The target was a phage ABA sandwich domain-containing protein from Bacillus, possibly a single domain of it: MKSSEVNKLIASTVLGYEVTEHFIVREGRRSGIPTYNNNLAHAWKVVEKMKDDYGFNFELSADSDHYLGYRCRFQLNEVNFSTTDEDPASAICIAALQAIKELRK

The starting binder was a 119-residue nanobody: EVQLQESGGGLVQAGGSLRLSCAASGRTRGIYAMGWFRQAPGKEREFVAEIKLARGRTYYADSVKGRFTISRDNAKNTVYLQMNSLKPEDTAVYYCAAKSIGNVGYRYWGQGTQVTVSS

Backbone model:
Amino acid sequence: MKSSEVNKLIASTVLGYEVTEHFIVREGRRSGIPTYNNNLAHAWKVVEKMKDDYGFNFELSADSDHYLGYRCRFQLNEVNFSTTDEDPASAICIAALQAIKELRK
Amino acid sequence: EVQLQESGGGLVQAGGSLRLSCAASGRTRGIYAMGWFRQAPGKEREFVAEIKLARGRTYYADSVKGRFTISRDNAKNTVYLQMNSLKPEDTAVYYCAAKSIGNVGYRYWGQGTQVTVSS
């Protein structure tokens, strides 16, 4: 999945914004879609939404031996998804999308 | 798939109080926020209050702060709007609305309940 598609899905399905091809639309105003999956400050908004609004438990960890990256886990009831990525922002975004997809089933 | 049912509207004198209820039923998995909107005749629908269900955080329109209180009972899938110090300007149809994870904005809406505040 392309990085730009991940960021649009994060904005719409996780953060709940109205999203066009290139913009978030809020109160009739347009803004660019943040690069959630490669900027940790932007990805932290995903963490906050998952934890504070949706009620997920959140873990982010690193394992220096087998995985030269970060592992992100979101858990709520029977939904429990984790993803590993060298970029912690990417790990957060992908785990969030998988958790949301499962919860919506 | 999700139904919202308001109750508790009616006629009340200025300065009085009413408590609105909104019960959610159906496929309520994934509902994470519920709120109230109102629409007076000839006016656009306006935000009144919202509560996030997981942690109970609340948000209010400036026009109702200090007079209205939103609360929840998660066991009953119900939210309440306690309206105190009512003014004629609060007269409107009040709608319950809900946000669902994975969707944009308020996806589900109730049919509305009339609140009329007489002077």
């Amino acid at each position: 999945m392309k990085s730009s598609e991940v960021n649009k899905l994060i904005a719409s399905t996780v953060l709940g914004y109205e999203v066009t091809e290139h913009f978030i639309v809020r109160e009739g105003r347009r803004s660019g879609i943040p690069t959630y999956n490669n900027n940790l400050a932007h990805a932290w908004k995903v963490v906050e939404k998952m934890k504070d609004d949706y009620g997920f438990n959140f873990e982010l960890s690193a394992d220096s031996d087998h995985y030269l990256g970060y592992r992100c886990r979101f858990q709520l009831n029977e939904v429990n998804f984790s993803t590993t990525d060298e970029d912690p922002a990417s790990a957060i975004c992908i785990a969030a999308l998988q958790a949301i997809k499962e919860l919506r089933k | 798939e999700v139904q919202l049912q308001e109750s508790g509207g009616g006629l009340v004198q200025a300065g009085g109080s009413l408590r609105l209820s909104c019960a959610a039923s159906g496929r309520t998995r994934g509902i994470y926020a519920m709120g109230w909107f109102r629409q007076a005749p000839g006016k656009e629908r306006e935000f009144v209050a919202e509560i996030k269900l997981a942690r109970g955080r609340t948000y209010y329109a400036d026009s109702v702060k200090g007079r209205f209180t939103i609360s929840r009972d998660n066991a009953k899938n119900t939210v309440y709007l306690q309206m105190n110090s009512l003014k004629p300007e609060d007269t409107a149809v009040y709608y319950c609305a809900a946000k669902s994870i994975g969707n944009v904005g308020y996806r589900y809406w109730g049919q509305g309940t009339q609140v009329t505040v007489s002077s």

On the target, the site took in helical residues Ser12, Thr13, Lys49, Lys51 to Tyr54, Ile100, Leu103 and Arg104, along with loop residues Gly16 to Glu18, Gly55, Glu78 and Lys105. From the nanobody's CDR1, Arg29 formed a salt bridge with target Glu78 and touched target Leu103, while Tyr32 lay against target Asp53 and Tyr54. In CDR2, Lys52 and Arg55 paired with target Asp53 and Asp52, respectively. CDR3 contributed Ile101, Gly102 and Val104.

All structures and binding outcomes here are computational predictions, not experimental measurements. Numbering is sequential along each chain, with no antibody scheme. Every mutation was in the nanobody, and each mutant was compared with the parent, the best design up to that point.

## Mutant 1: Arg55Asn

Arg55 in CDR2 rested on target Asp52 and formed a salt bridge with it. It also hydrogen-bonded to the backbone of target Lys51, close to that residue's positive charge. The mutant was expected to be a weaker binder, so the parent stayed. Asparagine made only a hydrogen bond to the Asp52 backbone, which probably could not replace the charge pair.

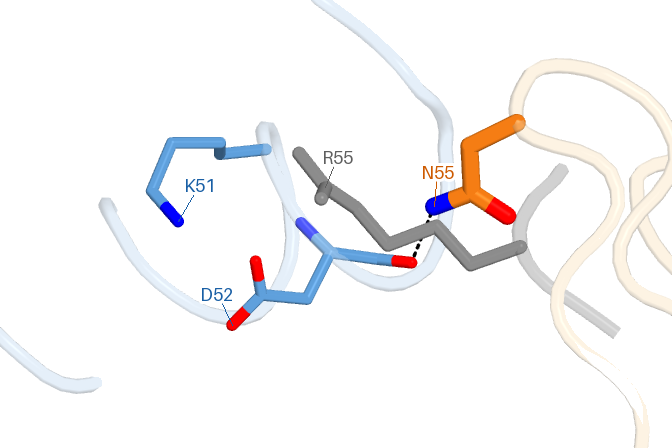
Arg55Asn by target Lys51 and Asp52, with the old side chain gray, the new one orange and target residues blue. Each close-up shows one of several predicted models, with close polar atoms joined by dashes; some don't hold up in repeat predictions, and the text doesn't count them.

## Mutant 2: Gly102Leu

Gly102 in CDR3 made a backbone-to-backbone hydrogen bond with target Thr13. Putting leucine there was expected to hurt badly. The model could not place the mutant with confidence, perhaps because such a close backbone approach left no room for a side chain.

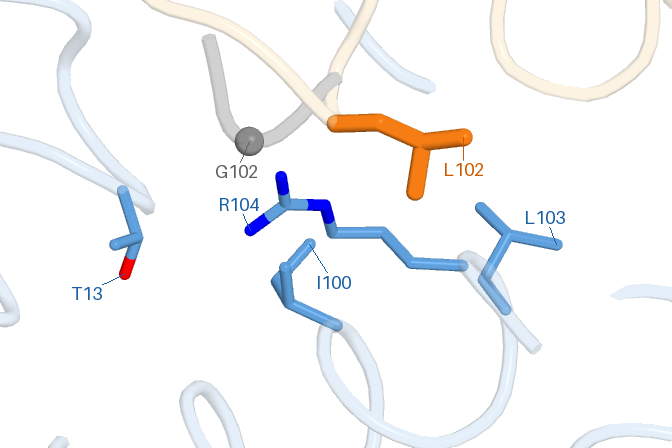
Gly102Leu laid onto the parent's pose, with target Thr13, Ile100, Leu103 and Arg104.

## Mutant 3: Arg55Glu

This mutation reversed the charge on the arginine that paired with target Asp52 and lay near Lys51. By the score it was greatly inferior, and no reliable pose emerged. Glutamate presumably faced repulsion from Asp52 on top of losing the salt bridge, which would explain why it fared worse than neutral asparagine.

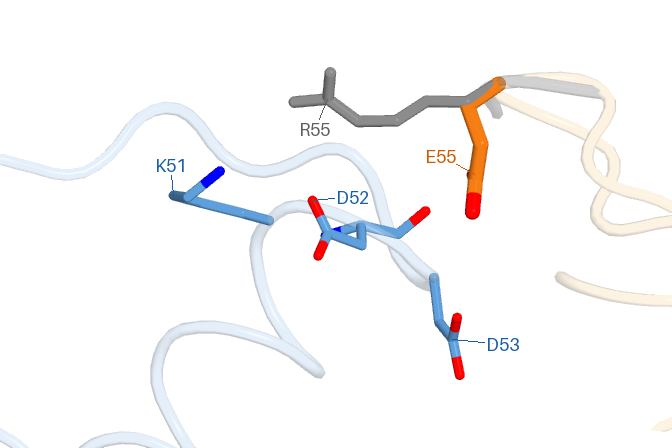
Arg55Glu laid onto the parent's pose, with target Lys51, Asp52 and Asp53.

## Mutant 4: Tyr32Trp

The ring of Tyr32 in CDR1 sat against target Asp53 and Tyr54. With tryptophan, the nanobody was expected to be a much weaker binder. The larger ring kept both contacts and reached target Lys49, but binder Lys52 no longer packed against target Asp53. The extra bulk may have crowded that neighboring interaction.

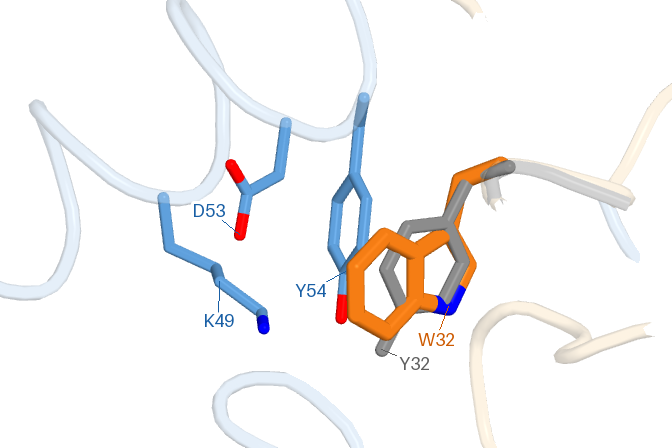
Tyr32Trp with target Lys49, Asp53 and Tyr54.

## Mutant 5: Tyr32Phe

Here the tyrosine lying on target Asp53 and Tyr54 lost only its hydroxyl. The score was essentially level, and the parent was retained. Phenylalanine touched the same two residues, although binder Ile101 lost contact with target Leu103. The six-membered ring seemed to matter more than the hydroxyl.

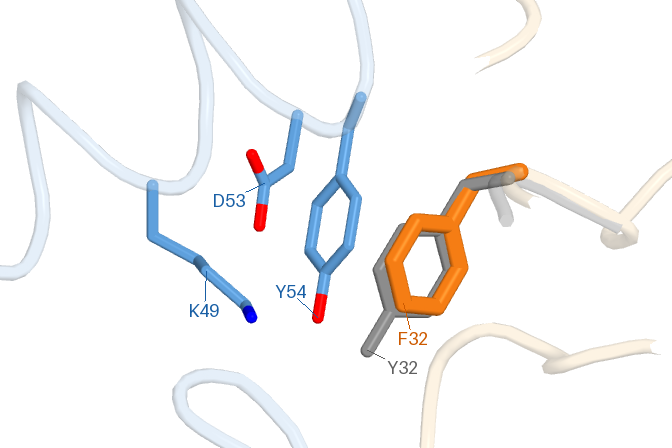
Tyr32Phe with target Lys49, Asp53 and Tyr54.

## Mutant 6: Gly102Asp

An acidic side chain was added to the glycine bonded to the backbone of target Thr13. The result was far inferior by the score. That bond disappeared and the aspartate only grazed target Arg104, while binder Ile101 gained a backbone hydrogen bond to the same arginine. The loop apparently shifted without earning a salt bridge in return.

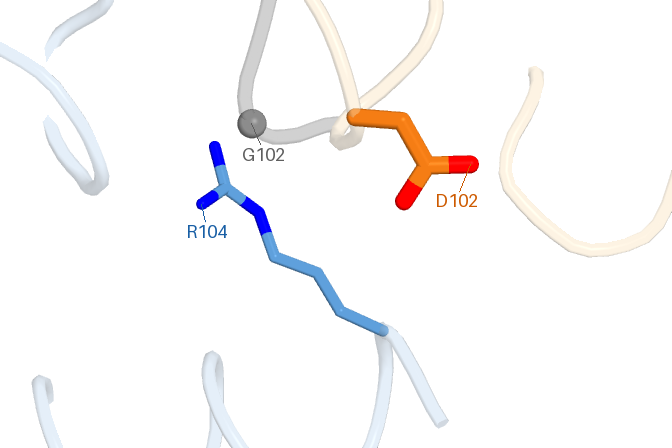
Gly102Asp with target Arg104, the parent laid onto the mutant's pose.

## Mutant 7: Asn103Leu

Asn103 in CDR3 made only glancing contact with target Gly16 and Arg104. Leucine was expected to help, and this mutant became the new parent. The new side chain settled against target Arg104. Arginine has a hydrocarbon stretch below its charged tip, which likely suited leucine better than a short polar amide.

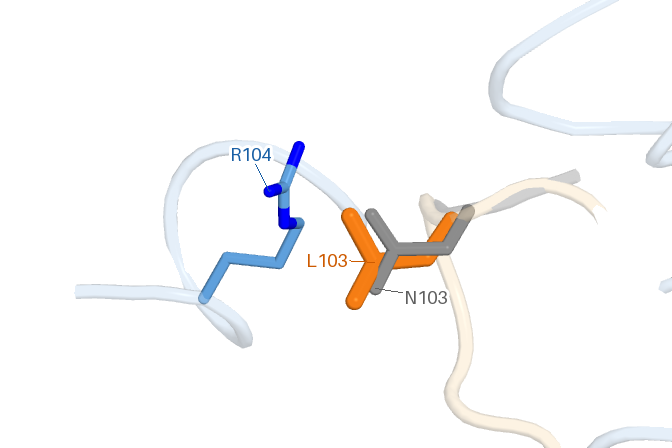
Asn103Leu with target Arg104.

## Mutant 8: Val104Pro

In the parent, now carrying Asn103Leu, CDR3 residue Val104 touched target Ser12, Gly16, Tyr17 and Glu18. The proline mutant was expected to bind more weakly. Of those partners it kept only Gly16. Binder Tyr32 gained a hydrogen bond to target Lys49, but binder Arg29 lost its bond to the backbone of target Leu103. Proline probably covered this surface less well and may have constrained the loop.

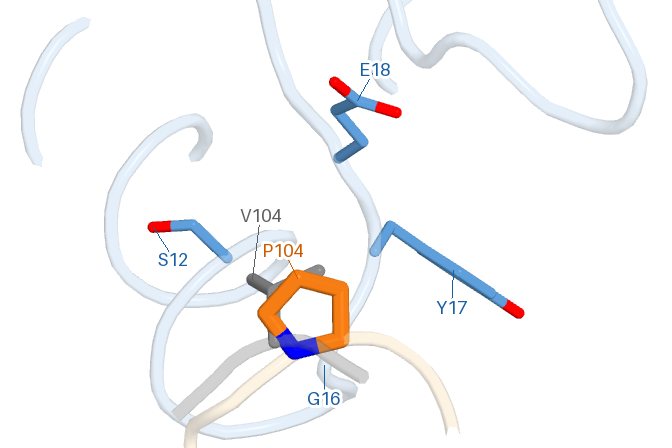
Val104Pro with target Ser12, Gly16, Tyr17 and Glu18.

## Mutant 9: Gly102Thr

Threonine replaced the glycine that hydrogen-bonded to target Thr13. A much weaker binder was expected, and its placement was uncertain. Threonine is small but branches right beside the backbone, which may have been too much for this spot.

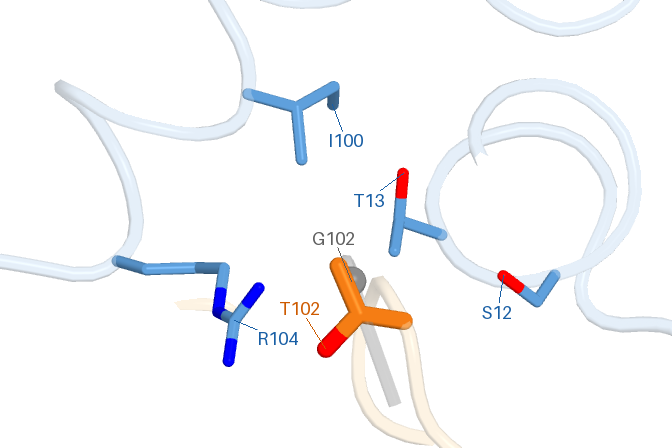
Gly102Thr with target Ser12, Thr13, Ile100 and Arg104.

## Mutant 10: Tyr32Lys

The aromatic ring against target Asp53 and Tyr54 gave way to a flexible, positive chain. This was expected to hurt severely, and the model found no convincing pose. Despite the nearby aspartate, charge seemed a poor substitute for a flat packing surface, and target Lys49 may have repelled it.

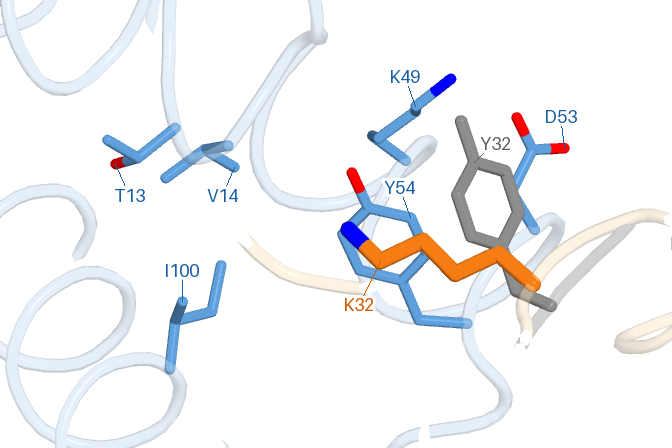
Tyr32Lys laid onto the parent's pose, with target Thr13, Val14, Lys49, Asp53, Tyr54 and Ile100.

## Mutant 11: Gly102Pro

The glycine whose backbone met target Thr13 became proline. The mutant scored as far inferior and could not be positioned reliably. Proline lacks a backbone NH and tightly restricts backbone angles, so it probably could not reproduce the shape that glycine allowed.

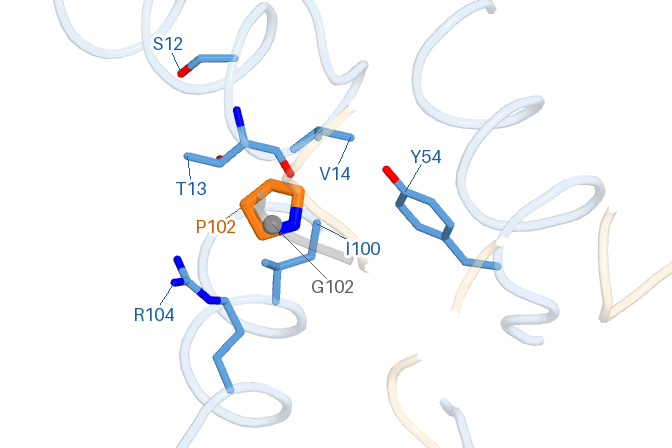
Gly102Pro laid onto the parent's pose, with target Ser12, Thr13, Val14, Tyr54, Ile100 and Arg104.

## Mutant 12: Gly102His

This mutation put an imidazole ring at the backbone contact with target Thr13. Expected binding was much weaker, with no trustworthy pose. As nonpolar, acidic and polar replacements had all fared similarly, the likely trouble was having a side chain at all.

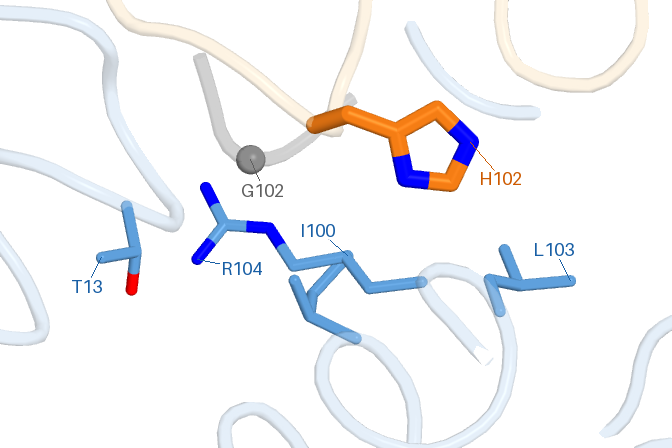
Gly102His with target Thr13, Ile100, Leu103 and Arg104.

## Mutant 13: Tyr32Asn

A short amide took the place of the ring resting on target Asp53 and Tyr54. By the score, the mutant was markedly inferior, and the model did not settle on a pose. Asparagine was presumably too small and polar to supply the packing that tyrosine and phenylalanine both provided.

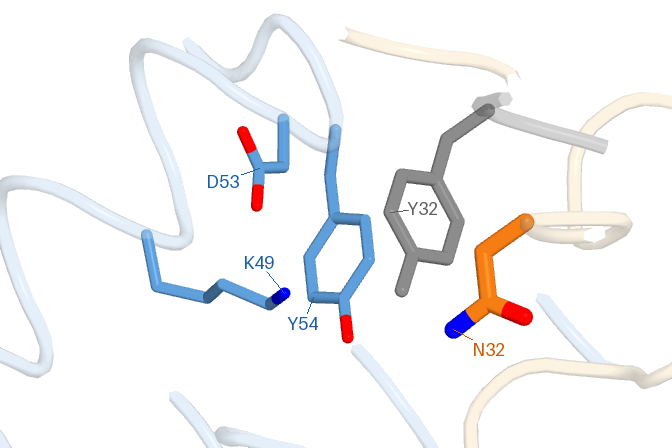
Tyr32Asn with target Lys49, Asp53 and Tyr54.

## Mutant 14: Val104Tyr

The valine lying across target Ser12, Gly16, Tyr17 and Glu18 was enlarged to tyrosine. The change was expected to hurt. Tyrosine kept only Tyr17 and Glu18. Binder Leu103 also came off target Arg104, and binder Arg29 lost its hydrogen bond to the backbone of target Leu103, suggesting that the big ring nudged the nanobody out of position.

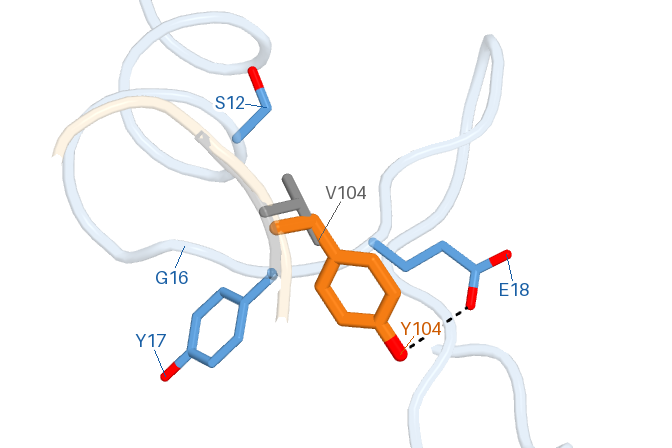
Val104Tyr with target Ser12, Gly16, Tyr17 and Glu18.

## Mutant 15: Gly102Asn

Asparagine, which often tolerates glycine-like backbone angles, replaced the glycine bonded to target Thr13. It was expected to make a far weaker binder. The side chain touched target Thr13 and Arg104, but the backbone bond was gone. Binder Leu103 lost target Arg104 and binder Val104 lost target Gly16, so making room seemed to displace the adjoining part of CDR3.

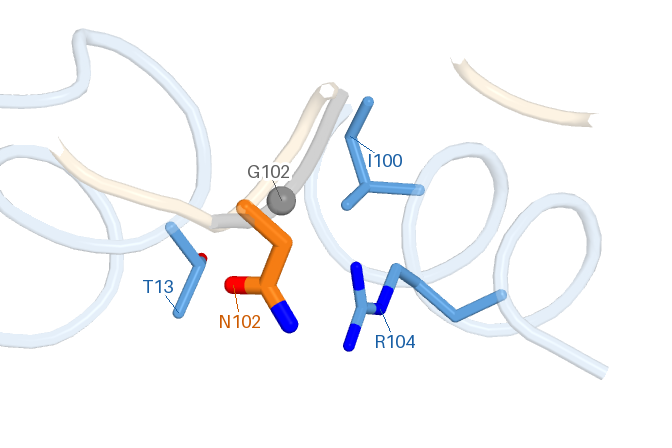
Gly102Asn with target Thr13, Ile100 and Arg104.

## Mutant 16: Arg55Asn

This mutation was repeated on the Asn103Leu parent, where Arg55 still lay on target Asp52 in a salt bridge, near target Lys51. It was again inferior by the score. Asparagine made the same hydrogen bond to the Asp52 backbone as before, supporting the idea that the charge pair was useful in either background.

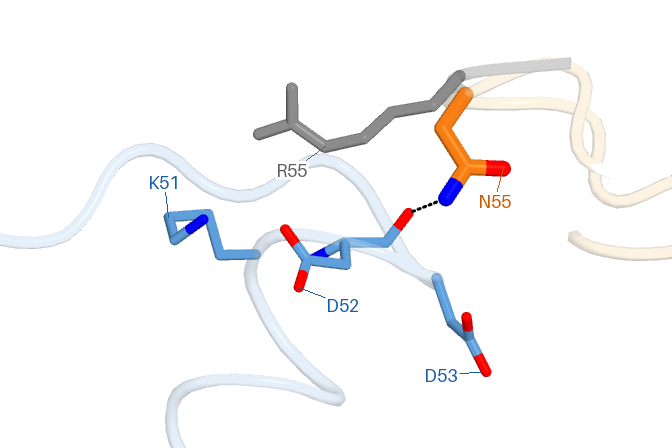
Arg55Asn with target Lys51, Asp52 and Asp53.

## Mutant 17: Ala54Arg

Ala54 in CDR2 lightly brushed target Asp52, Asp53, Tyr54 and Gly55. Arginine was expected to hurt a great deal, and it left the pose unresolved. The nearby aspartates might have welcomed its charge, but the space beside alanine was probably too tight for so long a side chain.

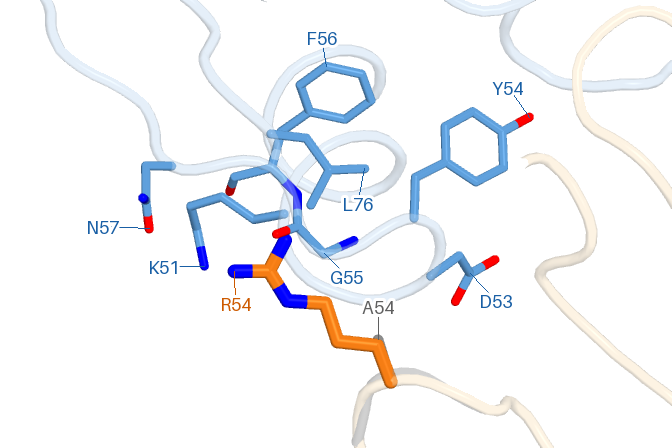
Ala54Arg laid onto the parent's pose, with target Lys51, Asp53, Tyr54, Gly55, Phe56, Asn57 and Leu76.

## Mutant 18: Ile101Leu

Ile101 in CDR3 nestled against a hydrophobic patch formed by target Tyr54, Ile100 and Leu103. Its isomer leucine proved far inferior by the score. It lost target Ile100, while binder Gly102 lost its bond to target Thr13 and binder Leu103 its contact with target Arg104. Binder Lys52 also moved away from the like charge of target Lys49. Shifting the branch point apparently unsettled the loop, suggesting that shape mattered as well as hydrophobicity.

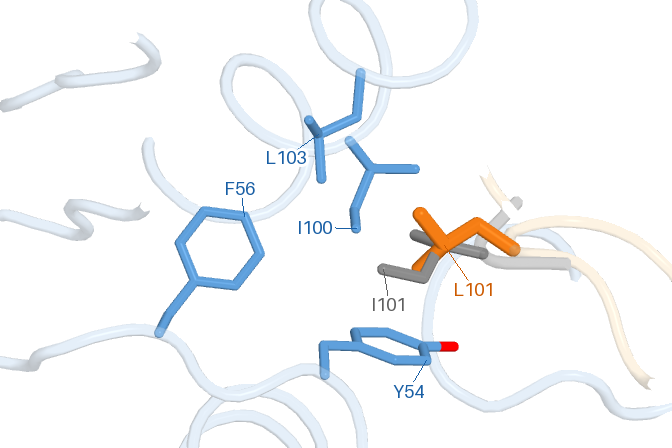
Ile101Leu with target Tyr54, Phe56, Ile100 and Leu103.

## Mutant 19: Gly30Leu

Gly30 in CDR1 had no consistent contact with the target. The leucine mutant was expected to be a stronger binder and took over as parent. Leu30 lay against target Leu103 and Arg104, probably extending the nonpolar contact on that helix. The bond between binder Gly102 and target Thr13 was lost, so that bond alone was unlikely to explain the preference for glycine at 102.

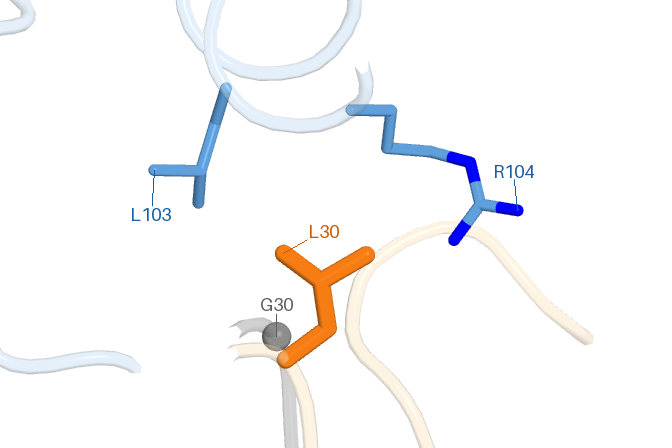
Gly30Leu with target Leu103 and Arg104.

## The final design and what the target wanted

The best design overall was Gly30Leu/Asn103Leu, which had a confidently modelled interface and was expected to be a much stronger binder than the starting nanobody: EVQLQESGGGLVQAGGSLRLSCAASGRTRLIYAMGWFRQAPGKEREFVAEIKLARGRTYYADSVKGRFTISRDNAKNTVYLQMNSLKPEDTAVYYCAAKSIGLVGYRYWGQGTQVTVSS

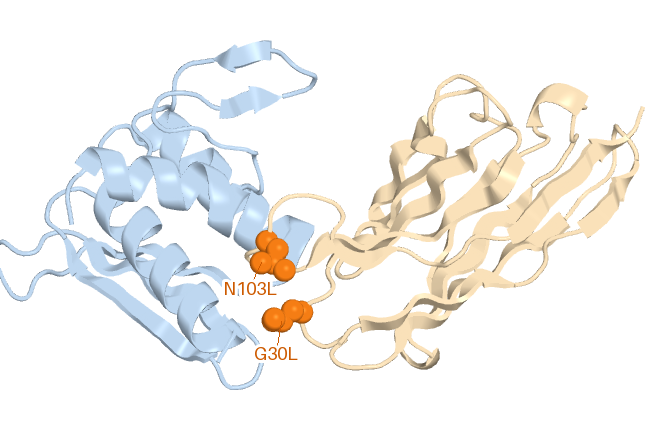
The final complex, with the target pale blue, the binder pale orange and the side chains changed from the start as orange spheres.

The predictions favored a closely fitted hydrophobic center, with binder Ile101 on target Tyr54, Ile100 and Leu103, and leucines at binder positions 30 and 103 covering target Arg104. Binder position 32 needed tyrosine or phenylalanine against target Asp53 and Tyr54, and compact valine was preferred at binder position 104, beside the target's Gly16 to Glu18 loop.

Around that center, the predictions favored a positive binder Arg55 facing target Asp52. Binder Arg29 and Lys52 kept their salt bridges to target Glu78 and Asp53, though neither was tested by mutation.

In the binder, the predictions argued against every replacement tried for Gly102, a long side chain at Ala54, a neutral or acidic residue at 55, tryptophan or polar nonaromatic residues at 32, proline or tyrosine at 104, and even leucine at 101. Both predicted gains came from adding nonpolar surface at underused positions next to the target helix bearing Leu103 and Arg104.